# Editing a nanobody against a Rhodospirillales DUF3572 protein

The target is a DUF3572 domain-containing protein from Rhodospirillales, possibly one domain of it: MKAEQAETIGLMALAYLAGREDLLQRFLGETGMSAGDLRAAAGDPAALGGILDFLLGDDSRVLDFAAGAGLRPEDPLRARHSLPGHHPGDRGAL

The starting nanobody, numbered sequentially along the chain, is: EVQLVESGGGLVQAGGSLRLSCVASGITISLNLMAWYRQPPGNERDWVATIIRDVTLYADSVKGRFTVSRDNAKNTLYLQMNSLEPEDTATYYCWDFNNEIWGQGTLVTVSS

In silico complex, binder last:
Amino acid sequence: MKAEQAETIGLMALAYLAGREDLLQRFLGETGMSAGDLRAAAGDPAALGGILDFLLGDDSRVLDFAAGAGLRPEDPLRARHSLPGHHPGDRGAL
Amino acid sequence: EVQLVESGGGLVQAGGSLRLSCVASGITISLNLMAWYRQPPGNERDWVATIIRDVTLYADSVKGRFTVSRDNAKNTLYLQMNSLEPEDTATYYCWDFNNEIWGQGTLVTVSS
Repeated sequence: MKAEQAETIGLMALAYLAGREDLLQRFLGETGMSAGDLRAAAGDPAALGGILDFLLGDDSRVLDFAAGAGLRPEDPLRARHSLPGHHPGDRGAL
Repeated sequence: EVQLVESGGGLVQAGGSLRLSCVASGITISLNLMAWYRQPPGNERDWVATIIRDVTLYADSVKGRFTVSRDNAKNTLYLQMNSLEPEDTATYYCWDFNNEIWGQGTLVTVSS
């Protein structure tokens, strides 16, 4: 998957999260990310990858995201693989 | 003096159309995650639509009828509402996720 396509899917994930207050609060609590960090996430491919990691951590959550965004079930994982490794530590699913 | 000001609400017959505007001042919204919410009388505020860059998402209840868009040169967010139904009656709010700022709202009343 190309980086631009993966970034678009990451932006869809950000928009999905922002529209669901309960998931947003869980995301912030689980990741330790501040609301200010989410403000900057649209311009930060590593942060978009972190949001996809959160969605991918629950099968029904990621499938609901994919359906609502008009994506195939495999597209969120493919996008995550095409987004840069996060920093400073490896926060990837491995 | 940071403000979001909604306009374009009013009374419309079922099946009609309205276009809402949200003009931002004191901030630039072109790169921000912007949304429309609505609050029906006596109910909680419901999410309607979100836009960030070229990405748009809609609540199921409005898909195919409502379109969110943005004019960056005018620093303005729009909501085009078509095929309106009485259940669309609500106060519509513009929201800037990045700055956590709400507009004052504009009332839409759809009569049957």

All structures and binding effects described here are computed, and none is measured.

## CDR contacts around target L11, A18 and R39

What happens when the starting nanobody, the initial baseline, receives L33F and N98L together?

Predicted binding is much weaker. In the baseline, L33 in CDR1 rests against target L14 and A18, while N98 in CDR3 lies against target R39 and hydrogen-bonds to its backbone. Phenylalanine adds bulk and leucine cannot make that side-chain bond, but the candidate has no reliable pose, and either edit could be responsible.

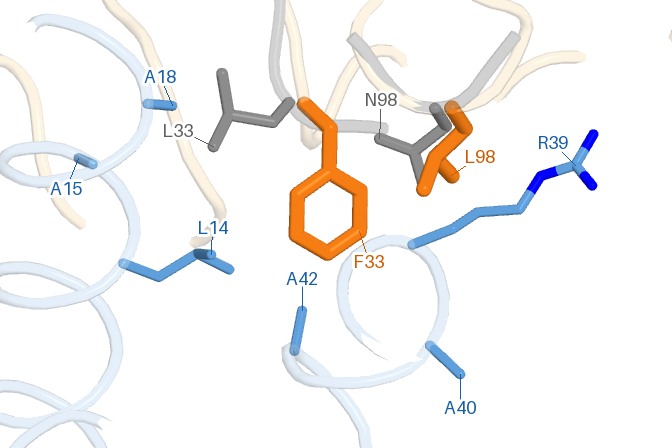
L33F and N98L, overlaid on the baseline pose near target L14, A18 and R39, with old side chains in gray, new ones in orange and target residues in blue. Only one of the repeated predictions is pictured each time, with dashes for its possible hydrogen bonds; the discussion ignores those that don't recur across predictions.

What does R53E do in CDR2?

The calculation strongly disfavors it. Binder R53 lies against target L11, probably using the hydrocarbon part of its side chain. Glutamate is shorter and oppositely charged, and with no dependable placement for this candidate, it is unclear which difference matters.

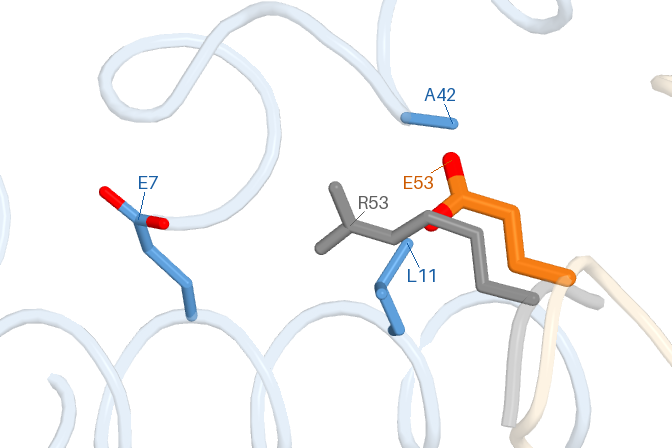
R53E with target E7, L11 and A42.

How does the pair R53V and V55L fare?

It is predicted to be very damaging. Binder R53 and V55 both touch target L11, and V55 also reaches target M12. Both replacements are hydrophobic, yet the complex becomes uncertain, so matching the patch's oily character appears insufficient. The two effects cannot be separated.

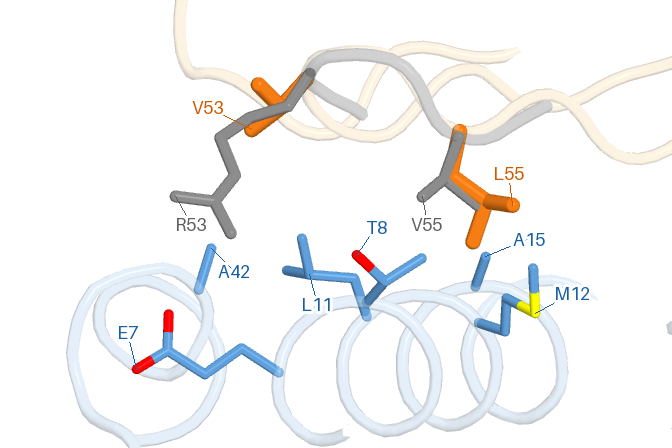
R53V and V55L, overlaid on the baseline pose near target T8, L11 and M12.

What about N98Y on its own?

This edit is predicted to destabilize the complex greatly. Tyrosine removes the amide that hydrogen-bonds to the backbone of target R39. That bond may matter in this particular baseline, but no trustworthy pose shows what the ring does instead.

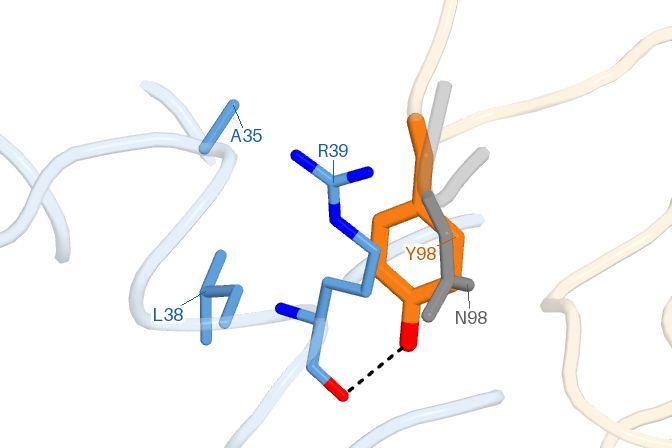
N98Y with target A35, L38 and R39.

What follows from combining R53G with N98F?

Predicted binding is far weaker, and the binder's position is unresolved. Glycine removes the side chain that meets target L11, while phenylalanine replaces the hydrogen-bonding group beside target R39. Since both change at once, this candidate gives no verdict on either edit alone.

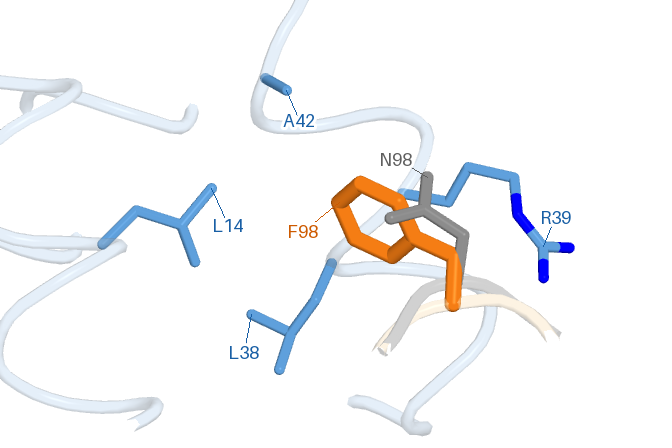
N98F with target L14, L38, R39 and A42.

How does the calculation treat I52Y with W95L?

It disfavors the pair heavily. Binder I52 in CDR2 nestles against target L11 and A42, whereas W95 in CDR3 only grazes target A18. Tyrosine may crowd the first site, and losing tryptophan may alter support for CDR3, but there is no convincing pose to test either idea.

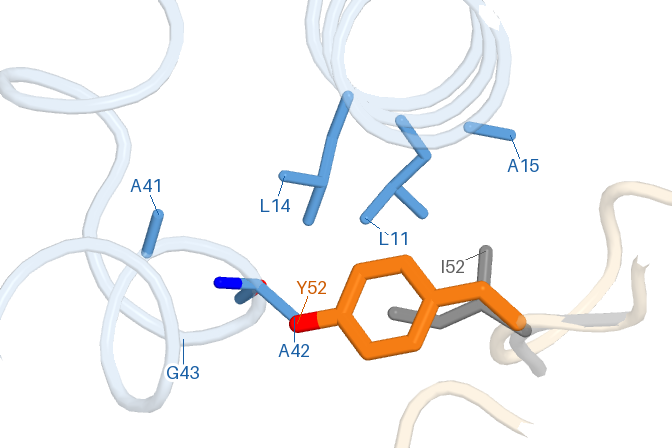
I52Y, overlaid on the baseline pose near target L11, L14 and A42.

What is the effect of R53A alone?

It is predicted to be highly damaging, leaving no well-defined complex. Alanine offers little to replace arginine's contact with target L11. Together with the glutamate, valine and glycine candidates, this suggests that position 53 needs arginine's reach, its positive charge, or both.

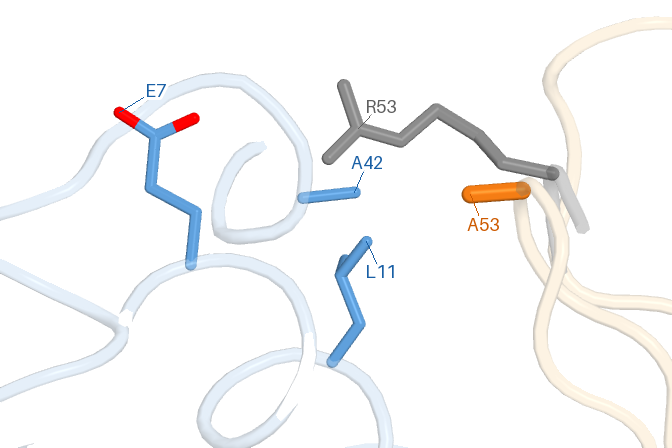
R53A, overlaid on the baseline pose near target E7, L11 and A42.

## CDR3 and its neighbors

What does N99S change?

Predicted binding becomes much weaker, with no credible pose. Binder N99 only brushes target R39, and serine is another small polar residue, so the contacts do not explain an effect this large. The starting nanobody remains the baseline.

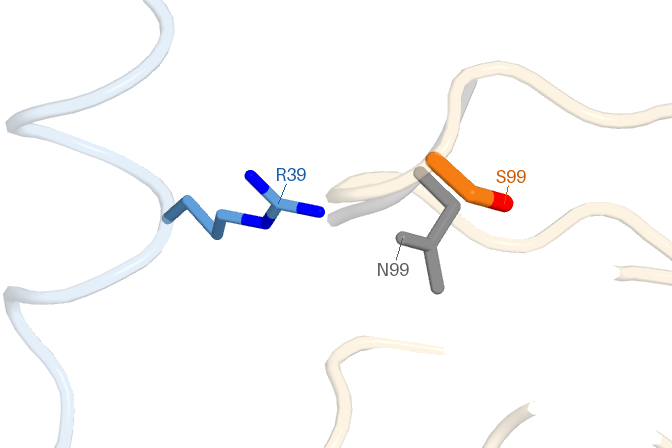
N99S, overlaid on the baseline pose beside target R39.

How do T56I and F97L behave together?

The pair is predicted to be advantageous and enters the baseline. Position 56 in CDR2 makes no lasting target contact before or after. In CDR3, F97 touches target A18 and L38, and L97 keeps both while adding target L24 and A35.

Elsewhere, binder N32 gains a hydrogen bond to target R39, framework Y37 gains one to the backbone of target A18, and binder T50 comes against A18 too. Binder N98 loses its bond to the R39 backbone. The smaller, more flexible leucine may let the interface settle differently, although neither edit is tested alone.

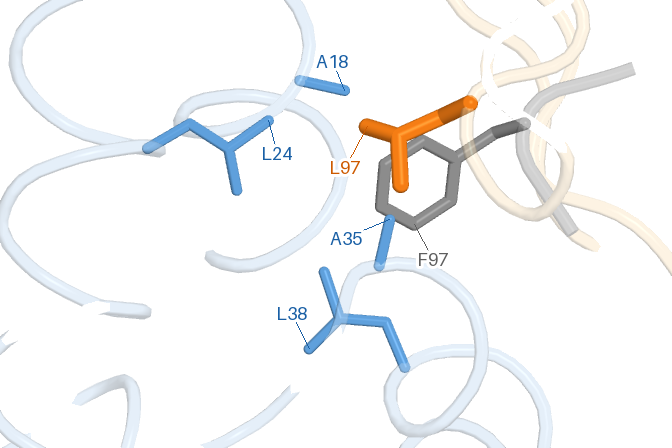
F97L with target A18, L24, A35 and L38.

What happens with L33M in CDR1?

The edit is predicted to destabilize the complex severely. In this baseline, binder L33 sits against target L14 and L38. Methionine is also hydrophobic but is longer and unbranched, and it yields no reliable pose. As with the earlier phenylalanine candidate, a need for leucine's shape is a plausible reading.

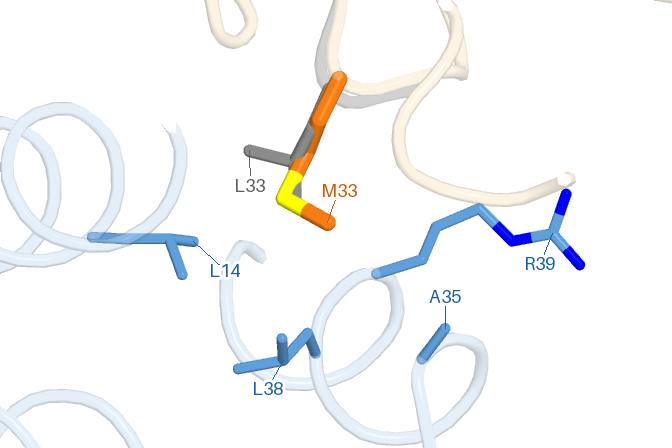
L33M with target L14, A35, L38 and R39.

How does N98T compare with the baseline?

Its predicted binding is weaker. Binder N98 now hydrogen-bonds to the backbone of target A35, shares a backbone-to-backbone bond with target G36 and leans on target R39. Threonine keeps only the R39 contact.

Binder I52, R53 and L97 also lose contact with target L14, L11 and A35, respectively. The short, branched side chain seems to give up the polar bonds without supplying enough packing in return.

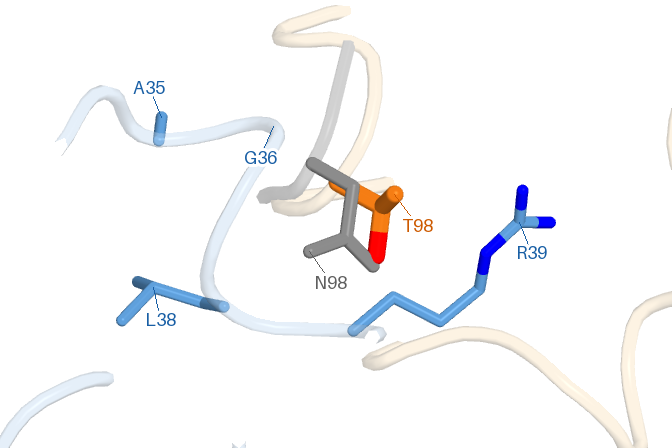
N98T with target A35, G36, L38 and R39.

What does N99E do?

The calculation favors it, and it is carried into the baseline. Binder N99 has no persistent target contact at this stage, whereas E99 forms a salt bridge with target R39. Glutamate's extra length and negative charge, both absent from serine and asparagine, probably account for the gain.

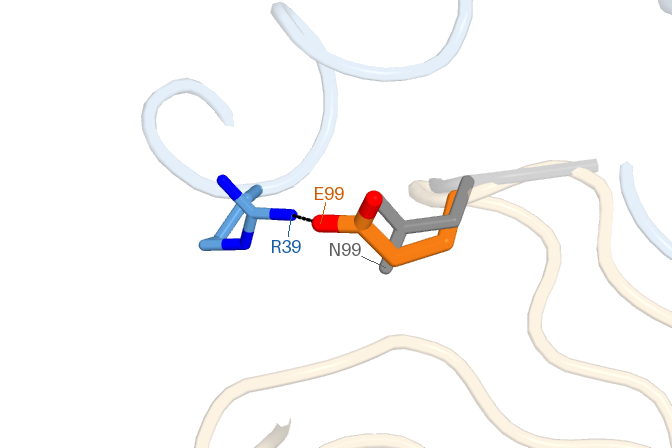
N99E beside target R39.

## Side chains near target L14 and L38

What is the result of I52F?

It is predicted to be very damaging, and the binder can no longer be placed with confidence. Binder I52 fits against target L11, L14 and A42. Both aromatic replacements tried here appear in strongly disfavored candidates, suggesting that the space suits a compact aliphatic side chain.

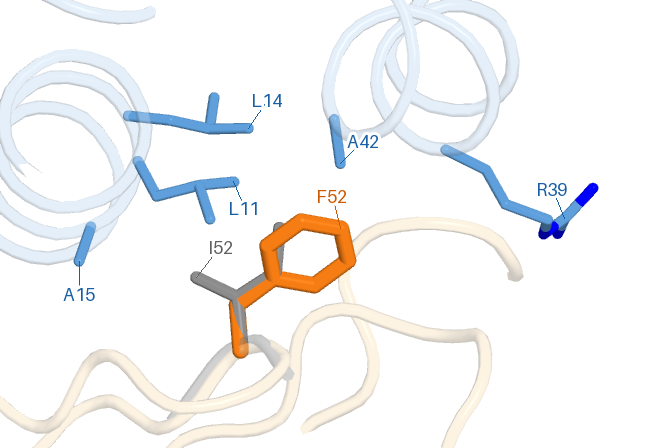
I52F, overlaid on the baseline pose near target L11, L14 and A42.

And what of L97W?

Predicted binding is far weaker. Tryptophan retains leucine's contacts with target A18, L24 and L38, gives up target A35 and adds target L14 and R39. Binder N98 regains its bond to the R39 backbone, and binder E100 forms a salt bridge with R39.

However, binder N32 loses its hydrogen bond to R39, while binder I52 and L57 separate from target L14 and Y16. The large ring may shift the rest of the interface, so its additional contacts need not mean a better fit.

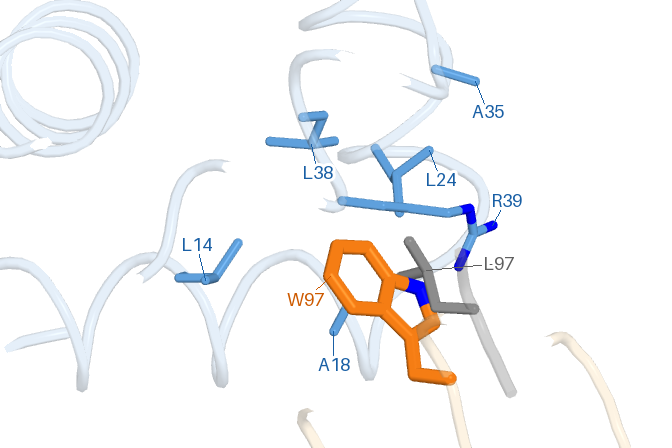
L97W with target L14, A18, L24, L38 and R39.

What does N98F do in the present baseline?

It is predicted to stabilize the complex greatly and joins the baseline. Binder N98 hydrogen-bonds to the backbone of target A35 and touches target R39. F98 gives up that bond and lies against both target L38 and R39. Binder W95 settles onto target A18, while L97 leaves A18 and I52 leaves target L14 and A42.

A flat ring suits leucine and the long arginine side chain, which may explain the gain. The earlier N98F candidate also carried R53G, and both it and N98Y lacked I56, L97 and E99, so a ring's benefit here may depend on its surroundings.

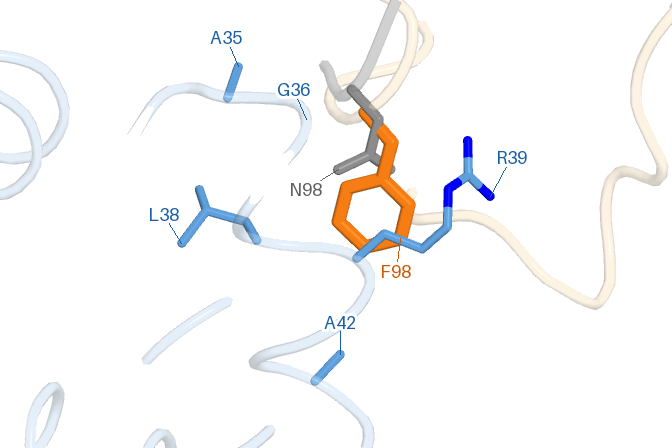
N98F with target A35, L38, R39 and A42.

## CDR1 beside target R39

How does N32H fare?

It is predicted to be tolerated, with no clear gain, so the baseline keeps N32. Asparagine hydrogen-bonds to target R39, whereas histidine makes only glancing contact. The bond appears dispensable here, perhaps because binder F98 and E99 already engage that arginine.

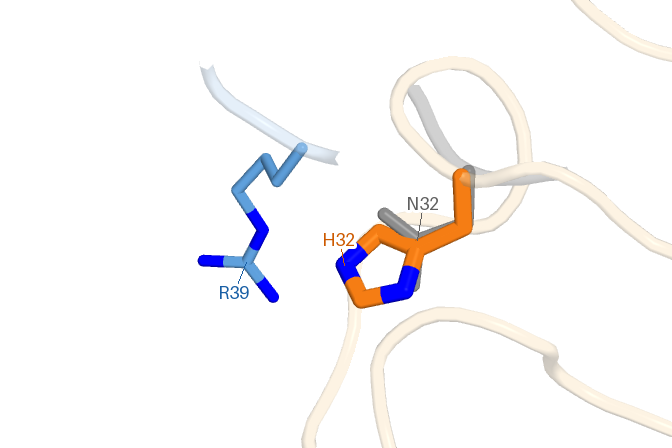
N32H beside target R39.

What difference does L31F make?

Predicted binding is essentially unchanged, and the baseline keeps L31. Leucine only skims target R39, and phenylalanine makes no sustained target contact. Extra hydrophobic surface presumably contributes little at the edge of the interface.

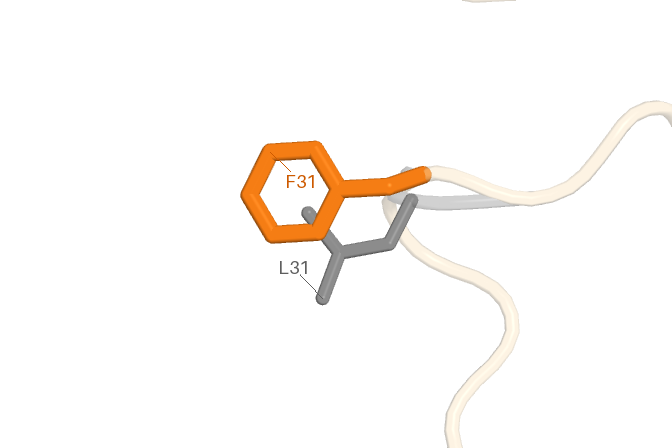
L31F, with no target residue close enough to be drawn.

## What the target wants from a binder

The best design carries T56I, F97L, N98F and N99E. It has a confidently modelled interface and much stronger predicted binding than the starting nanobody. Its sequence is: EVQLVESGGGLVQAGGSLRLSCVASGITISLNLMAWYRQPPGNERDWVATIIRDVILYADSVKGRFTVSRDNAKNTLYLQMNSLEPEDTATYYCWDLFEEIWGQGTLVTVSS

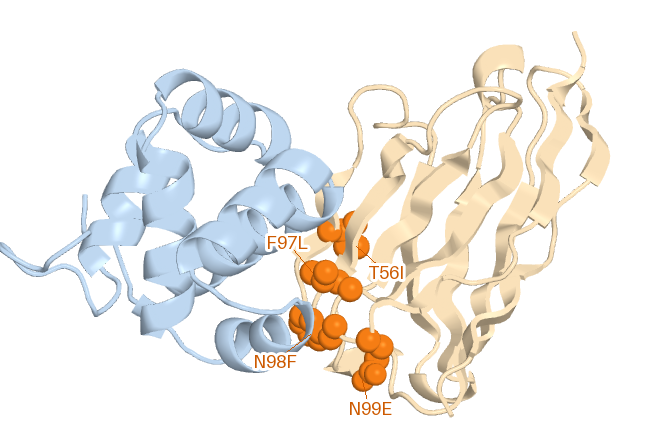
The final complex, with the target in pale blue, the binder in pale orange and side chains that differ from the start as orange spheres.

The predictions favor close hydrophobic packing across the target's helices. Binder I52, R53 and V55 gather around target L11, T50 and L57 cover target A15, and L33 and W95 meet target A18. Framework Y37 and K63 add hydrogen bonds to the backbones of target A18 and G68, though neither position is tested by an edit.

In CDR3, the calculation favors leucine at 97 against target L38, phenylalanine at 98 against target L38 and R39, and glutamate at 99 to pair with R39. F98 is favored in a binder that already has I56, L97 and E99, and the separate contribution of I56 is unknown.

The predictions argue against replacing binder L33 or R53, putting aromatic rings at 52, or using tryptophan at 97, threonine at 98 or serine at 99. Positions 31 and 32 tolerate the edits tried but gain nothing from them. Overall, the modelled target prefers closely fitted hydrophobic side chains, with a ring and a negative charge beside its R39.